# Shaping a helical minibinder against a PIN domain

A leucine stands out on one helix of the target, a PIN domain-containing protein from Candidatus Uhrbacteria. With a nearby isoleucine and alanine, it forms a nonpolar patch bordered by polar loops and positively charged side chains.

Target sequence: MPNTSPEKKRILIDSSVIIAGLLSPSGGSAKVLNACREGGVFCYLSPAIRNEVVRNLPANQPSLKEQFERYASSCQTAEVKDEELNEFVGIVDEKDIHVIIAARNAGADVIVSLNRKHLLDNMRIRNVIHVRIITPKTLIREIAL

Starting binder sequence: QEQEDLFEDLLDELKEIADEKLPEPKKEQVKSVIKQIKTELKEKKNMDGKEAMEKLFALAKFI

The two are predicted to dock like this:
């Protein structure tokens, strides 16, 4: 009799979720990040997402960079080639293209984000891509974290 | 601006967490501070993005 467990989701984590998890360790974003560390989901970051997190951390709390690195160490890297960015020029805002391509290259089932204007509520992007964009709260509910 | 949009999304997340975690009257205190920060950001325009993130993380310590 085959042992049927649900496939673990492959998720691309937007910088907003990482920063929110660092901001509030008891919140939903942190719960998603802890699931990455515990192996409950397969988690992906791109180099661009990593750089965005680092440049937004407050300088007066240097321990936050160490905490970020601990979360990031449990994530796989979704590489994005420069030539791939050209696929969406004129279709999607340049600053948003990298997250879409990272999700595709990771084979992500979902993008997890708190970015309302540019991702969650962006109908242009949602008409172009196949991957869902959801909040940490929605992910937690869907996979019973 | 992109950084302003991120800051507002993070403030909204903090507000939601405070609403879920904190008892009255502390919940109302934190919500009032968040509203003031949002207003201050919109009115001054010159709030440094680094300063804004420092304020955000400082507020989060009380939640």
């Amino acid at each position: 009799m085959p042992n049927t467990s649900p496939e673990k989701k492959r998720i691309l984590i937007d910088s907003s979720v990482i920063i929110a998890g660092l901001l509030s360790p008891s919140g939903g974003s942190a719960k998603v990040l802890n699931a990455c560390r515990e192996g409950g989901v397969f988690c992906y970051l791109s180099p661009a997402i990593r750089n965005e997190v680092v440049r937004n951390l407050p300088a007066n709390q240097p321990s936050l960079k160490e905490q970020f690195e601990r979360y990031a160490s449990s994530c796989q890297t979704a590489e994005v080639k420069d030539e791939e960015l050209n696929e969406f020029v004129g279709i999607v805002d340049e600053k948003d293209i990298h997250v879409i391509i990272a999700a595709r290259n990771a084979g992500a089932d979902v993008i997890v984000s708190l970015n309302r204007k540019h991702l969650l509520d962006n109908m242009r992007i949602r008409n172009v891509i196949h991957v869902r964009i959801i909040t940490p709260k929605t992910l937690i509910r869907e996979i019973a974290l | 601006q992109e950084q302003e949009d991120l800051f507002e999304d993070l403030l909204d997340e903090l507000k939601e967490i405070a609403d879920e975690k904190l008892p009255e009257p502390k919940k109302e205190q934190v919500k009032s501070v968040i509203k003031q920060i949002k207003t201050e950001l919109k009115e001054k325009k010159n709030m440094d993005g680094k300063e804004a993130m420092e304020k955000l993380f400082a507020l989060a310590k009380f939640i």

The binder has 63 residues, and its first and third helices meet the target around that leucine, Leu23. All structures and binding effects here are computed, and it would take experiments to confirm them.

## Trial 1

Problem: Near the start of the binder's first helix, what follows from changing glutamine 3 to serine?

Solution: Predicted binding is about the same, and the starting design remains the current lead. Gln3 hydrogen-bonds to target Asn56, while the shorter serine finds no lasting partner. That bond appears to contribute little.

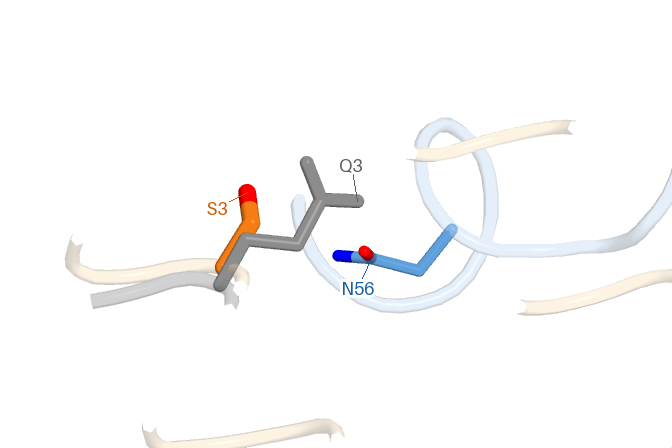
Glutamine 3 to serine beside target Asn56, with the old side chain gray, the new one orange and the target blue. The close-ups each come from a single predicted structure, whose polar contacts are dashed; the text goes by what most predictions agree on, which may be fewer bonds.

## Trial 2

Problem: Does reversing a charge in the third helix, lysine 50 to glutamate, make a difference?

Solution: The variant ranks level with the current lead and is set aside. Either side chain only grazes target Ala59, which has no charge to tell them apart.

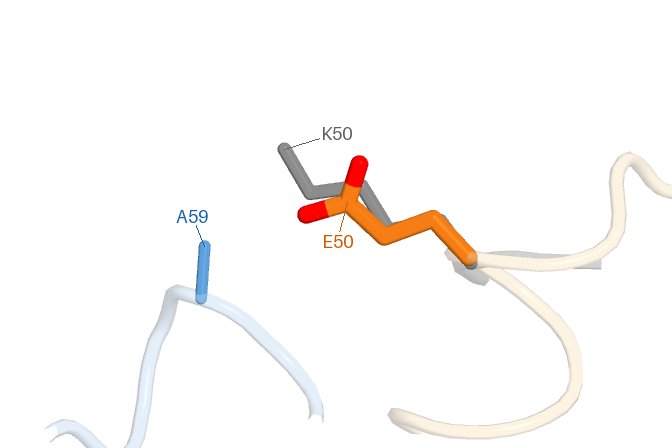
Lysine 50 to glutamate, with target Ala59.

## Trial 3

Problem: What about glutamine 29 to alanine, in the binder's second helix?

Solution: Predicted affinity hardly moves, and glutamine stays. Neither residue holds a contact with the target, and alanine generally sits comfortably in a helix.

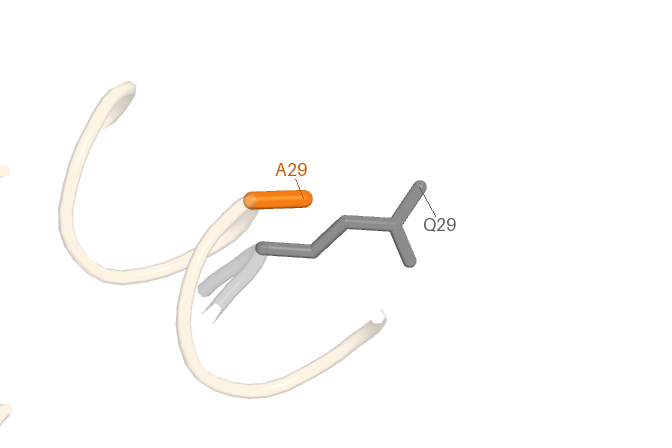
Glutamine 29 to alanine, with no target residue near enough to draw.

## Trial 4

Problem: Changing aspartate 9 to glutamate lengthens a first-helix side chain while keeping its charge. How does the design respond?

Solution: Predicted binding is weaker, so the current lead stands. Asp9 hydrogen-bonds to the backbone of target Arg116, whereas glutamate simply rests against that residue. The extra carbon probably places the carboxylate less well along this loop.

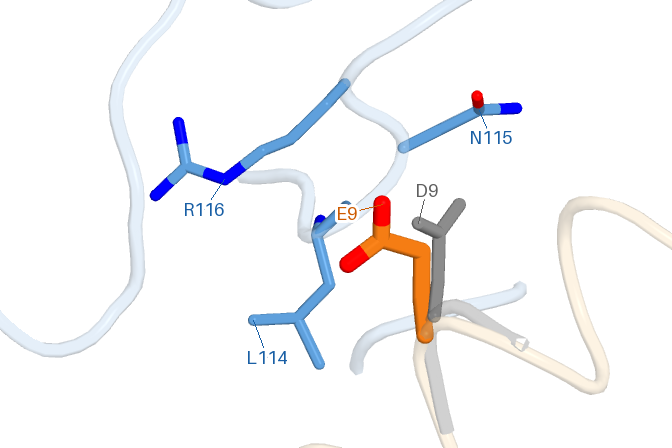
Aspartate 9 to glutamate, alongside target Leu114, Asn115 and Arg116.

## Trial 5

Problem: Farther along the first helix, what is the effect of isoleucine 17 to methionine?

Solution: The mutation is predicted to impair binding and is dropped. Ile17 lightly brushes target Ser24 and Gly27, while methionine settles against Ser24. Closer contact alone does not explain the loss, though a flexible, nonpolar chain may gain little from meeting a serine.

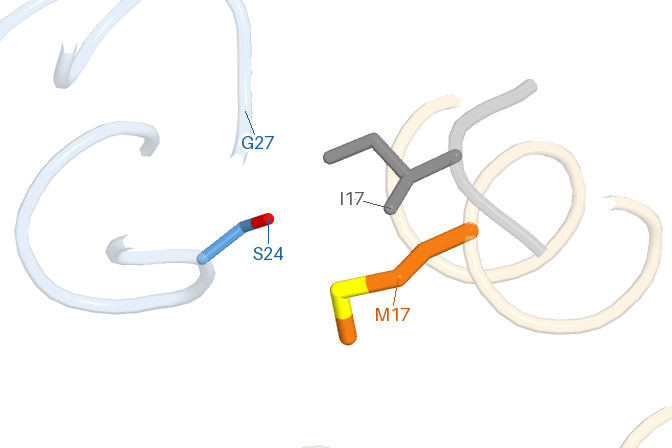
Isoleucine 17 to methionine, near target Ser24 and Gly27.

## Trial 6

Problem: What happens when glutamate 16 to glutamine removes a charge from the first helix?

Solution: Predicted affinity is essentially unchanged, and the current lead is kept. The salt bridge from Glu16 to target Lys137 fades to a glancing contact. Exposed ion pairs often add little because water competes for both partners, which may apply here.

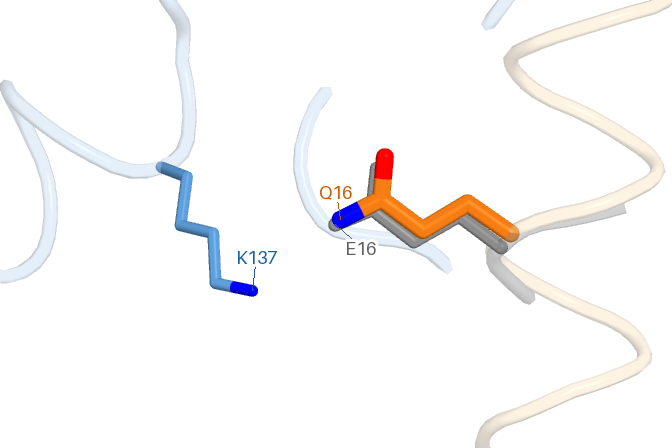
Glutamate 16 to glutamine, facing target Lys137.

## Trial 7

Problem: And if the charge stays but the chain shortens, with glutamate 16 to aspartate?

Solution: Again the ranking holds steady, and Glu16 remains. Aspartate loses touch with target Lys137. Elsewhere, binder Asp9 gains a salt bridge to target Arg116, and binder Lys21 loses its hydrogen bond to target Ser26. These shifts may offset each other, but both mutations at position 16 suggest that its bridge is dispensable.

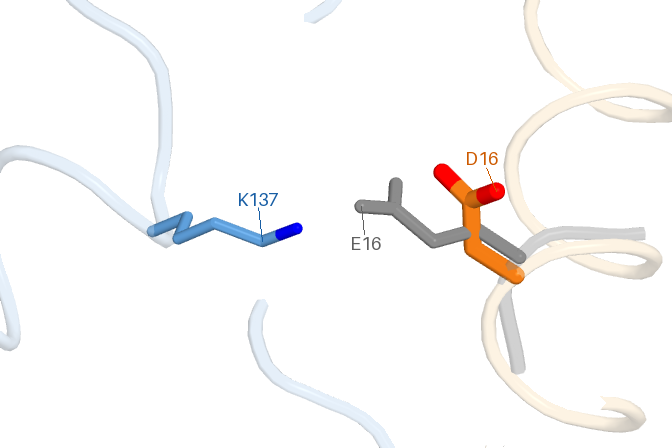
Glutamate 16 to aspartate, with target Lys137.

## Trial 8

Problem: Back in the third helix, how does lysine 50 to arginine fare?

Solution: By the model, it is about as likely to bind as the current lead, which stays. Arginine keeps the positive charge but gives up the faint contact with target Ala59, apparently at no cost.

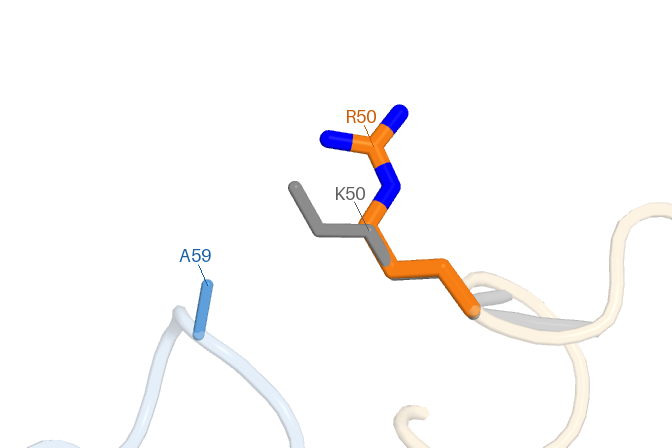
Lysine 50 to arginine, near target Ala59.

## Trial 9

Problem: What comes of placing a ring in the first helix, with leucine 6 to histidine?

Solution: Predicted binding is far weaker, and the mutation is discarded. Leu6 lies against target Ser16, but histidine makes no stable contact. Binder Gln3 also loses its hydrogen bond to target Asn56, although binder Asp9 now meets target Leu114. A flat, polar ring probably fits poorly in the leucine's space and unsettles this end of the helix.

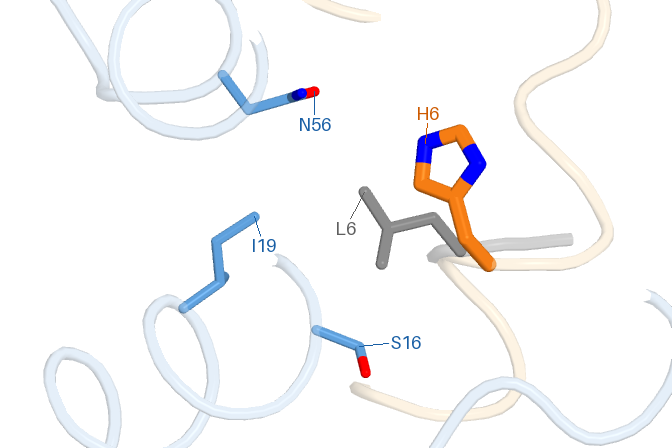
Leucine 6 to histidine, among target Ser16, Ile19 and Asn56.

## Trial 10

Problem: Lysine 50 to valine makes this third-helix position short and nonpolar. Does that matter?

Solution: There is no appreciable change in predicted affinity, so lysine is retained. The light touch on target Ala59 disappears. With acidic, basic and nonpolar residues ranking alike, position 50 seems peripheral.

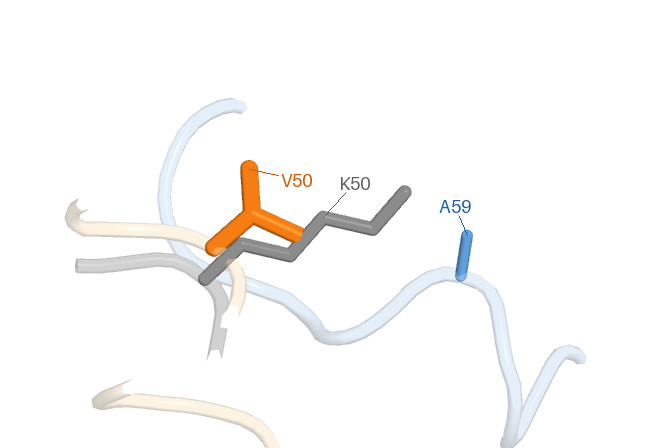
Lysine 50 to valine, beside target Ala59.

## Trial 11

Problem: How does leucine 56 to methionine, later in the third helix, compare with the current lead?

Solution: Predicted binding is stronger, and this variant becomes the current lead. Leu56 presses against target Leu23, whereas methionine only skims it. Binder Asp9 gains contacts with target Leu114 and Asn115, while binder Phe57 parts from target Ile19. The local contact does not explain the gain; perhaps the flexible methionine lets the helices settle differently.

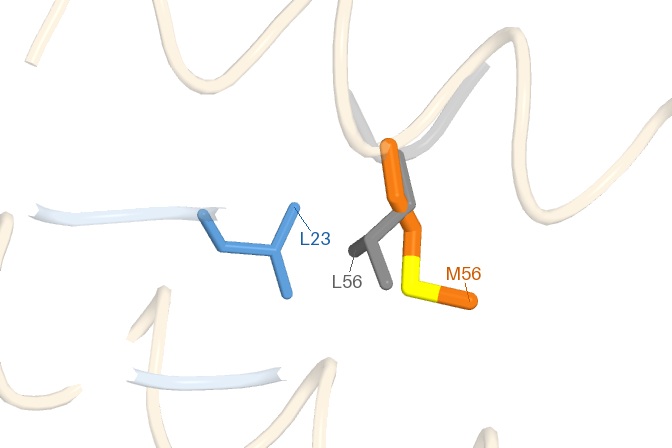
Leucine 56 to methionine, next to target Leu23.

## Trial 12

Problem: With Met56 carried forward, what does glutamate 54 to lysine do in the same helix?

Solution: It ranks alongside the current lead and is not adopted. Glu54 leans on target Pro58 and Asn60, and lysine keeps only the Asn60 contact. Both partners are uncharged, which may be why the reversal is tolerated.

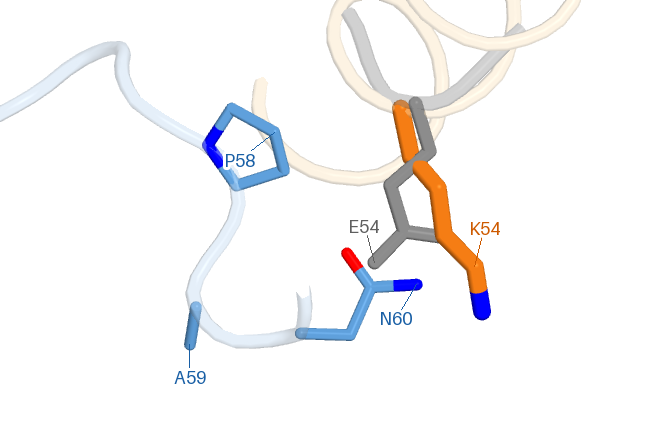
Glutamate 54 to lysine, by target Pro58, Ala59 and Asn60.

## Trial 13

Problem: In the middle of the first helix, what results from leucine 10 to tyrosine?

Solution: Predicted affinity is much lower, and leucine stays. Leu10 nestles against target Ile19, Ala20 and Leu23, while tyrosine trades Ala20 for Ser16. Binder Gln3 loses its bond to target Asn56, and binder Asp9 leaves target Leu114 and Asn115. New contacts, from binder Leu6 to target Asn115 and binder Phe57 to target Leu57, do not compensate. Such widespread shifts suggest that the ring is too bulky here.

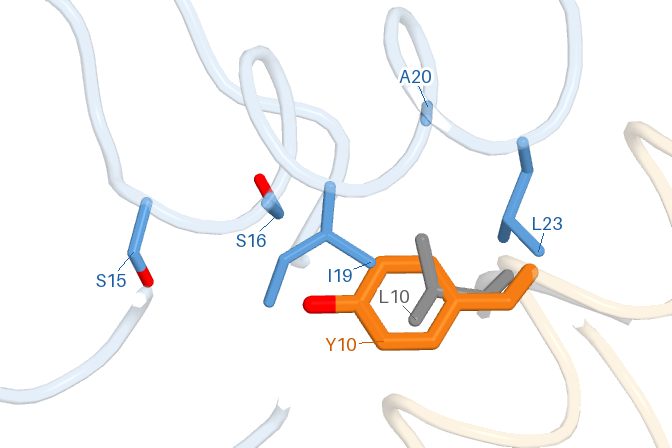
Leucine 10 to tyrosine, amid target Ser15, Ser16, Ile19, Ala20 and Leu23.

## Trial 14

Problem: What if only the branching changes, with leucine 10 to isoleucine?

Solution: The design ranks lower than the current lead and is set aside. Isoleucine still meets target Ile19 and Ala20 but misses Leu23, while binder Ile17 gains contact with target Gly27. Together with the tyrosine result, this suggests that the patch selects for shape as well as nonpolar character.

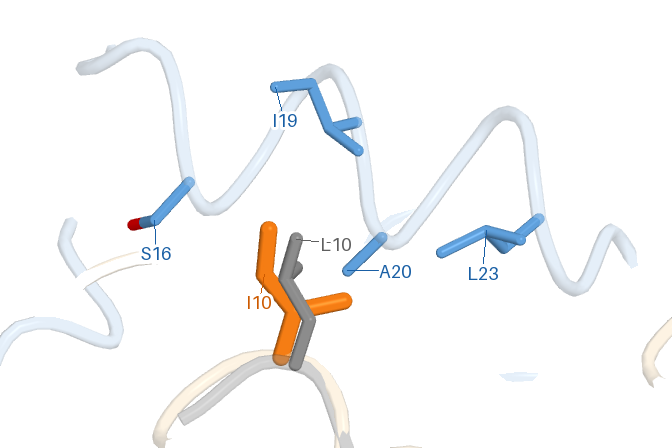
Leucine 10 to isoleucine, with target Ser16, Ile19, Ala20 and Leu23.

## Trial 15

Problem: Glutamine 3 to asparagine shortens an amide early in the first helix. Where does it rank?

Solution: About level with the current lead, so Gln3 remains. Asparagine preserves the hydrogen bond to target Asn56. Binder Glu2 swaps packing against target Lys95 for a backbone hydrogen bond, and binder Phe57 regains target Ile19. Binder Asp9 loses its contact with target Asn115 and its bond to the Arg116 backbone. These exchanges seem either minor or balanced.

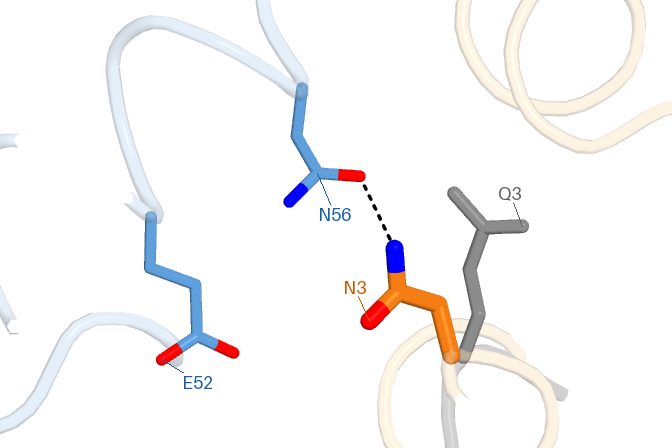
Glutamine 3 to asparagine, near target Glu52 and Asn56.

## Trial 16

Problem: One turn beyond binder Leu10, what is the effect of leucine 14 to glycine?

Solution: The design is far less likely to bind, by the model, and the current lead stands. Leu14 rests on target Leu23, and glycine has no side chain to replace it. Contacts from binder Asp9 to target Leu114 and binder Glu54 to target Asn60 also vanish. Glycine probably both leaves a cavity and destabilizes the helix.

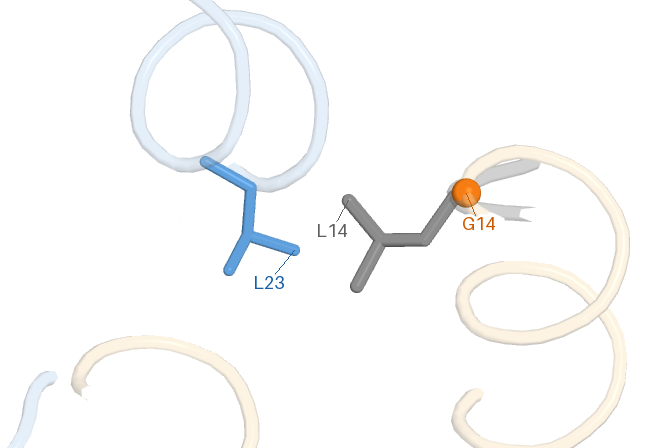
Leucine 14 to glycine, opposite target Leu23.

## Trial 17

Problem: At the tip of the first helix, how does glutamate 2 to aspartate perform?

Solution: Predicted binding stays much the same, and the mutation is not kept. Glu2 touches target Lys95 but lies near the like charges of target Glu52 and Asp96. Aspartate avoids those neighbors and adds a salt bridge to Lys95. The tidier charge pairing may count for little at a mobile helix end.

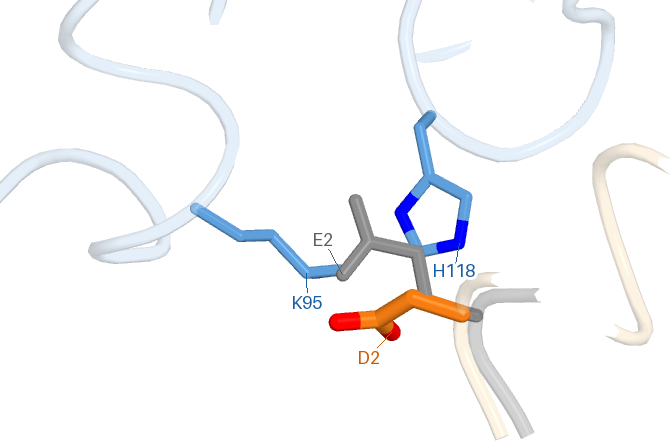
Glutamate 2 to aspartate, with target Lys95 and His118.

## Trial 18

Problem: In the third helix, what follows from phenylalanine 57 to valine?

Solution: The mutation is predicted to improve binding and joins the current lead. Phe57 contacts target Leu22, Leu23, Pro58 and Leu64, whereas valine meets Leu23 and Gln61. Binder Met53 gains contact with target Leu23, and binder Lys21 with target Ser26. Meanwhile, binder Leu10 and Leu14 come away from Leu23, and binder Asp9 loses its bond to the target's Arg116 backbone. The smaller side chain may let the binder reseat more comfortably, although the contacts alone do not settle the reason.

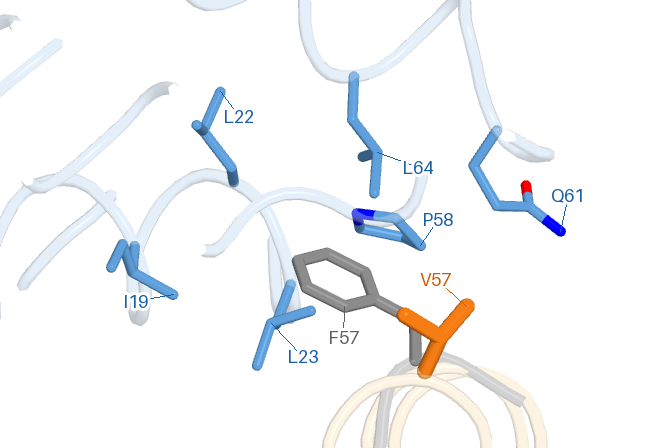
Phenylalanine 57 to valine, among target Ile19, Leu22, Leu23, Pro58, Gln61 and Leu64.

## What this target wants from a binder

The best design overall combines leucine 56 to methionine with phenylalanine 57 to valine. It ranks higher than the starting design, and its interface is predicted with confidence.

Final binder sequence: QEQEDLFEDLLDELKEIADEKLPEPKKEQVKSVIKQIKTELKEKKNMDGKEAMEKMVALAKFI

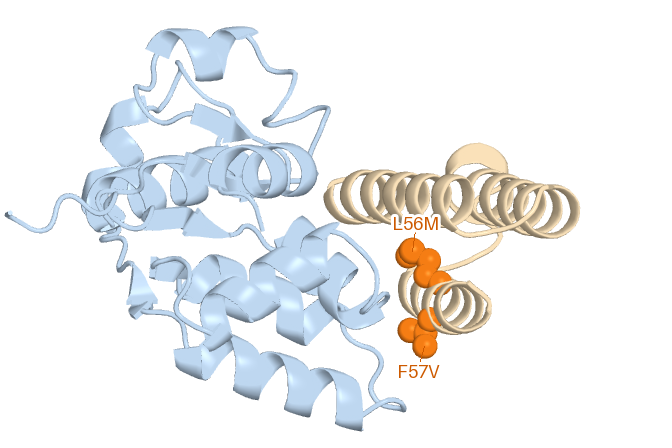
The final complex, with the target pale blue, the binder pale orange and the mutated Met56 and Val57 side chains as orange spheres.

The predictions favor well-fitted, nonaromatic side chains over the target helix from Ser16 to Leu23. Binder Leu6 meets Ser16, binder Leu10 covers Ser16, Ile19 and Ala20, and binder Met53, Val57 and Ala60 surround Leu23. Leucine is preferred among the residues tried at positions 6, 10 and 14, isoleucine at 17, methionine at 56 and the compact valine at 57. Leu14 and Met56 end up without firm target contacts, so they may act through the binder's own structure.

Around this center, the predictions favor the short aspartate at binder position 9, beside target Leu114 and Asn115. Binder Asp5 pairs with target Lys117 and His118, binder Glu13 meets target Leu114, and binder Glu20 bridges to target Lys137, though no trial tests these residues. Binder positions 2, 3, 16, 29, 50 and 54 tolerate the substitutions tried.

What the predictions disfavor most is a polar ring at position 6, a bulky ring at 10 or glycine at 14. They also count against glutamate at 9, isoleucine at 10 and methionine at 17, so even conservative mutations deserve care on this face of the first helix.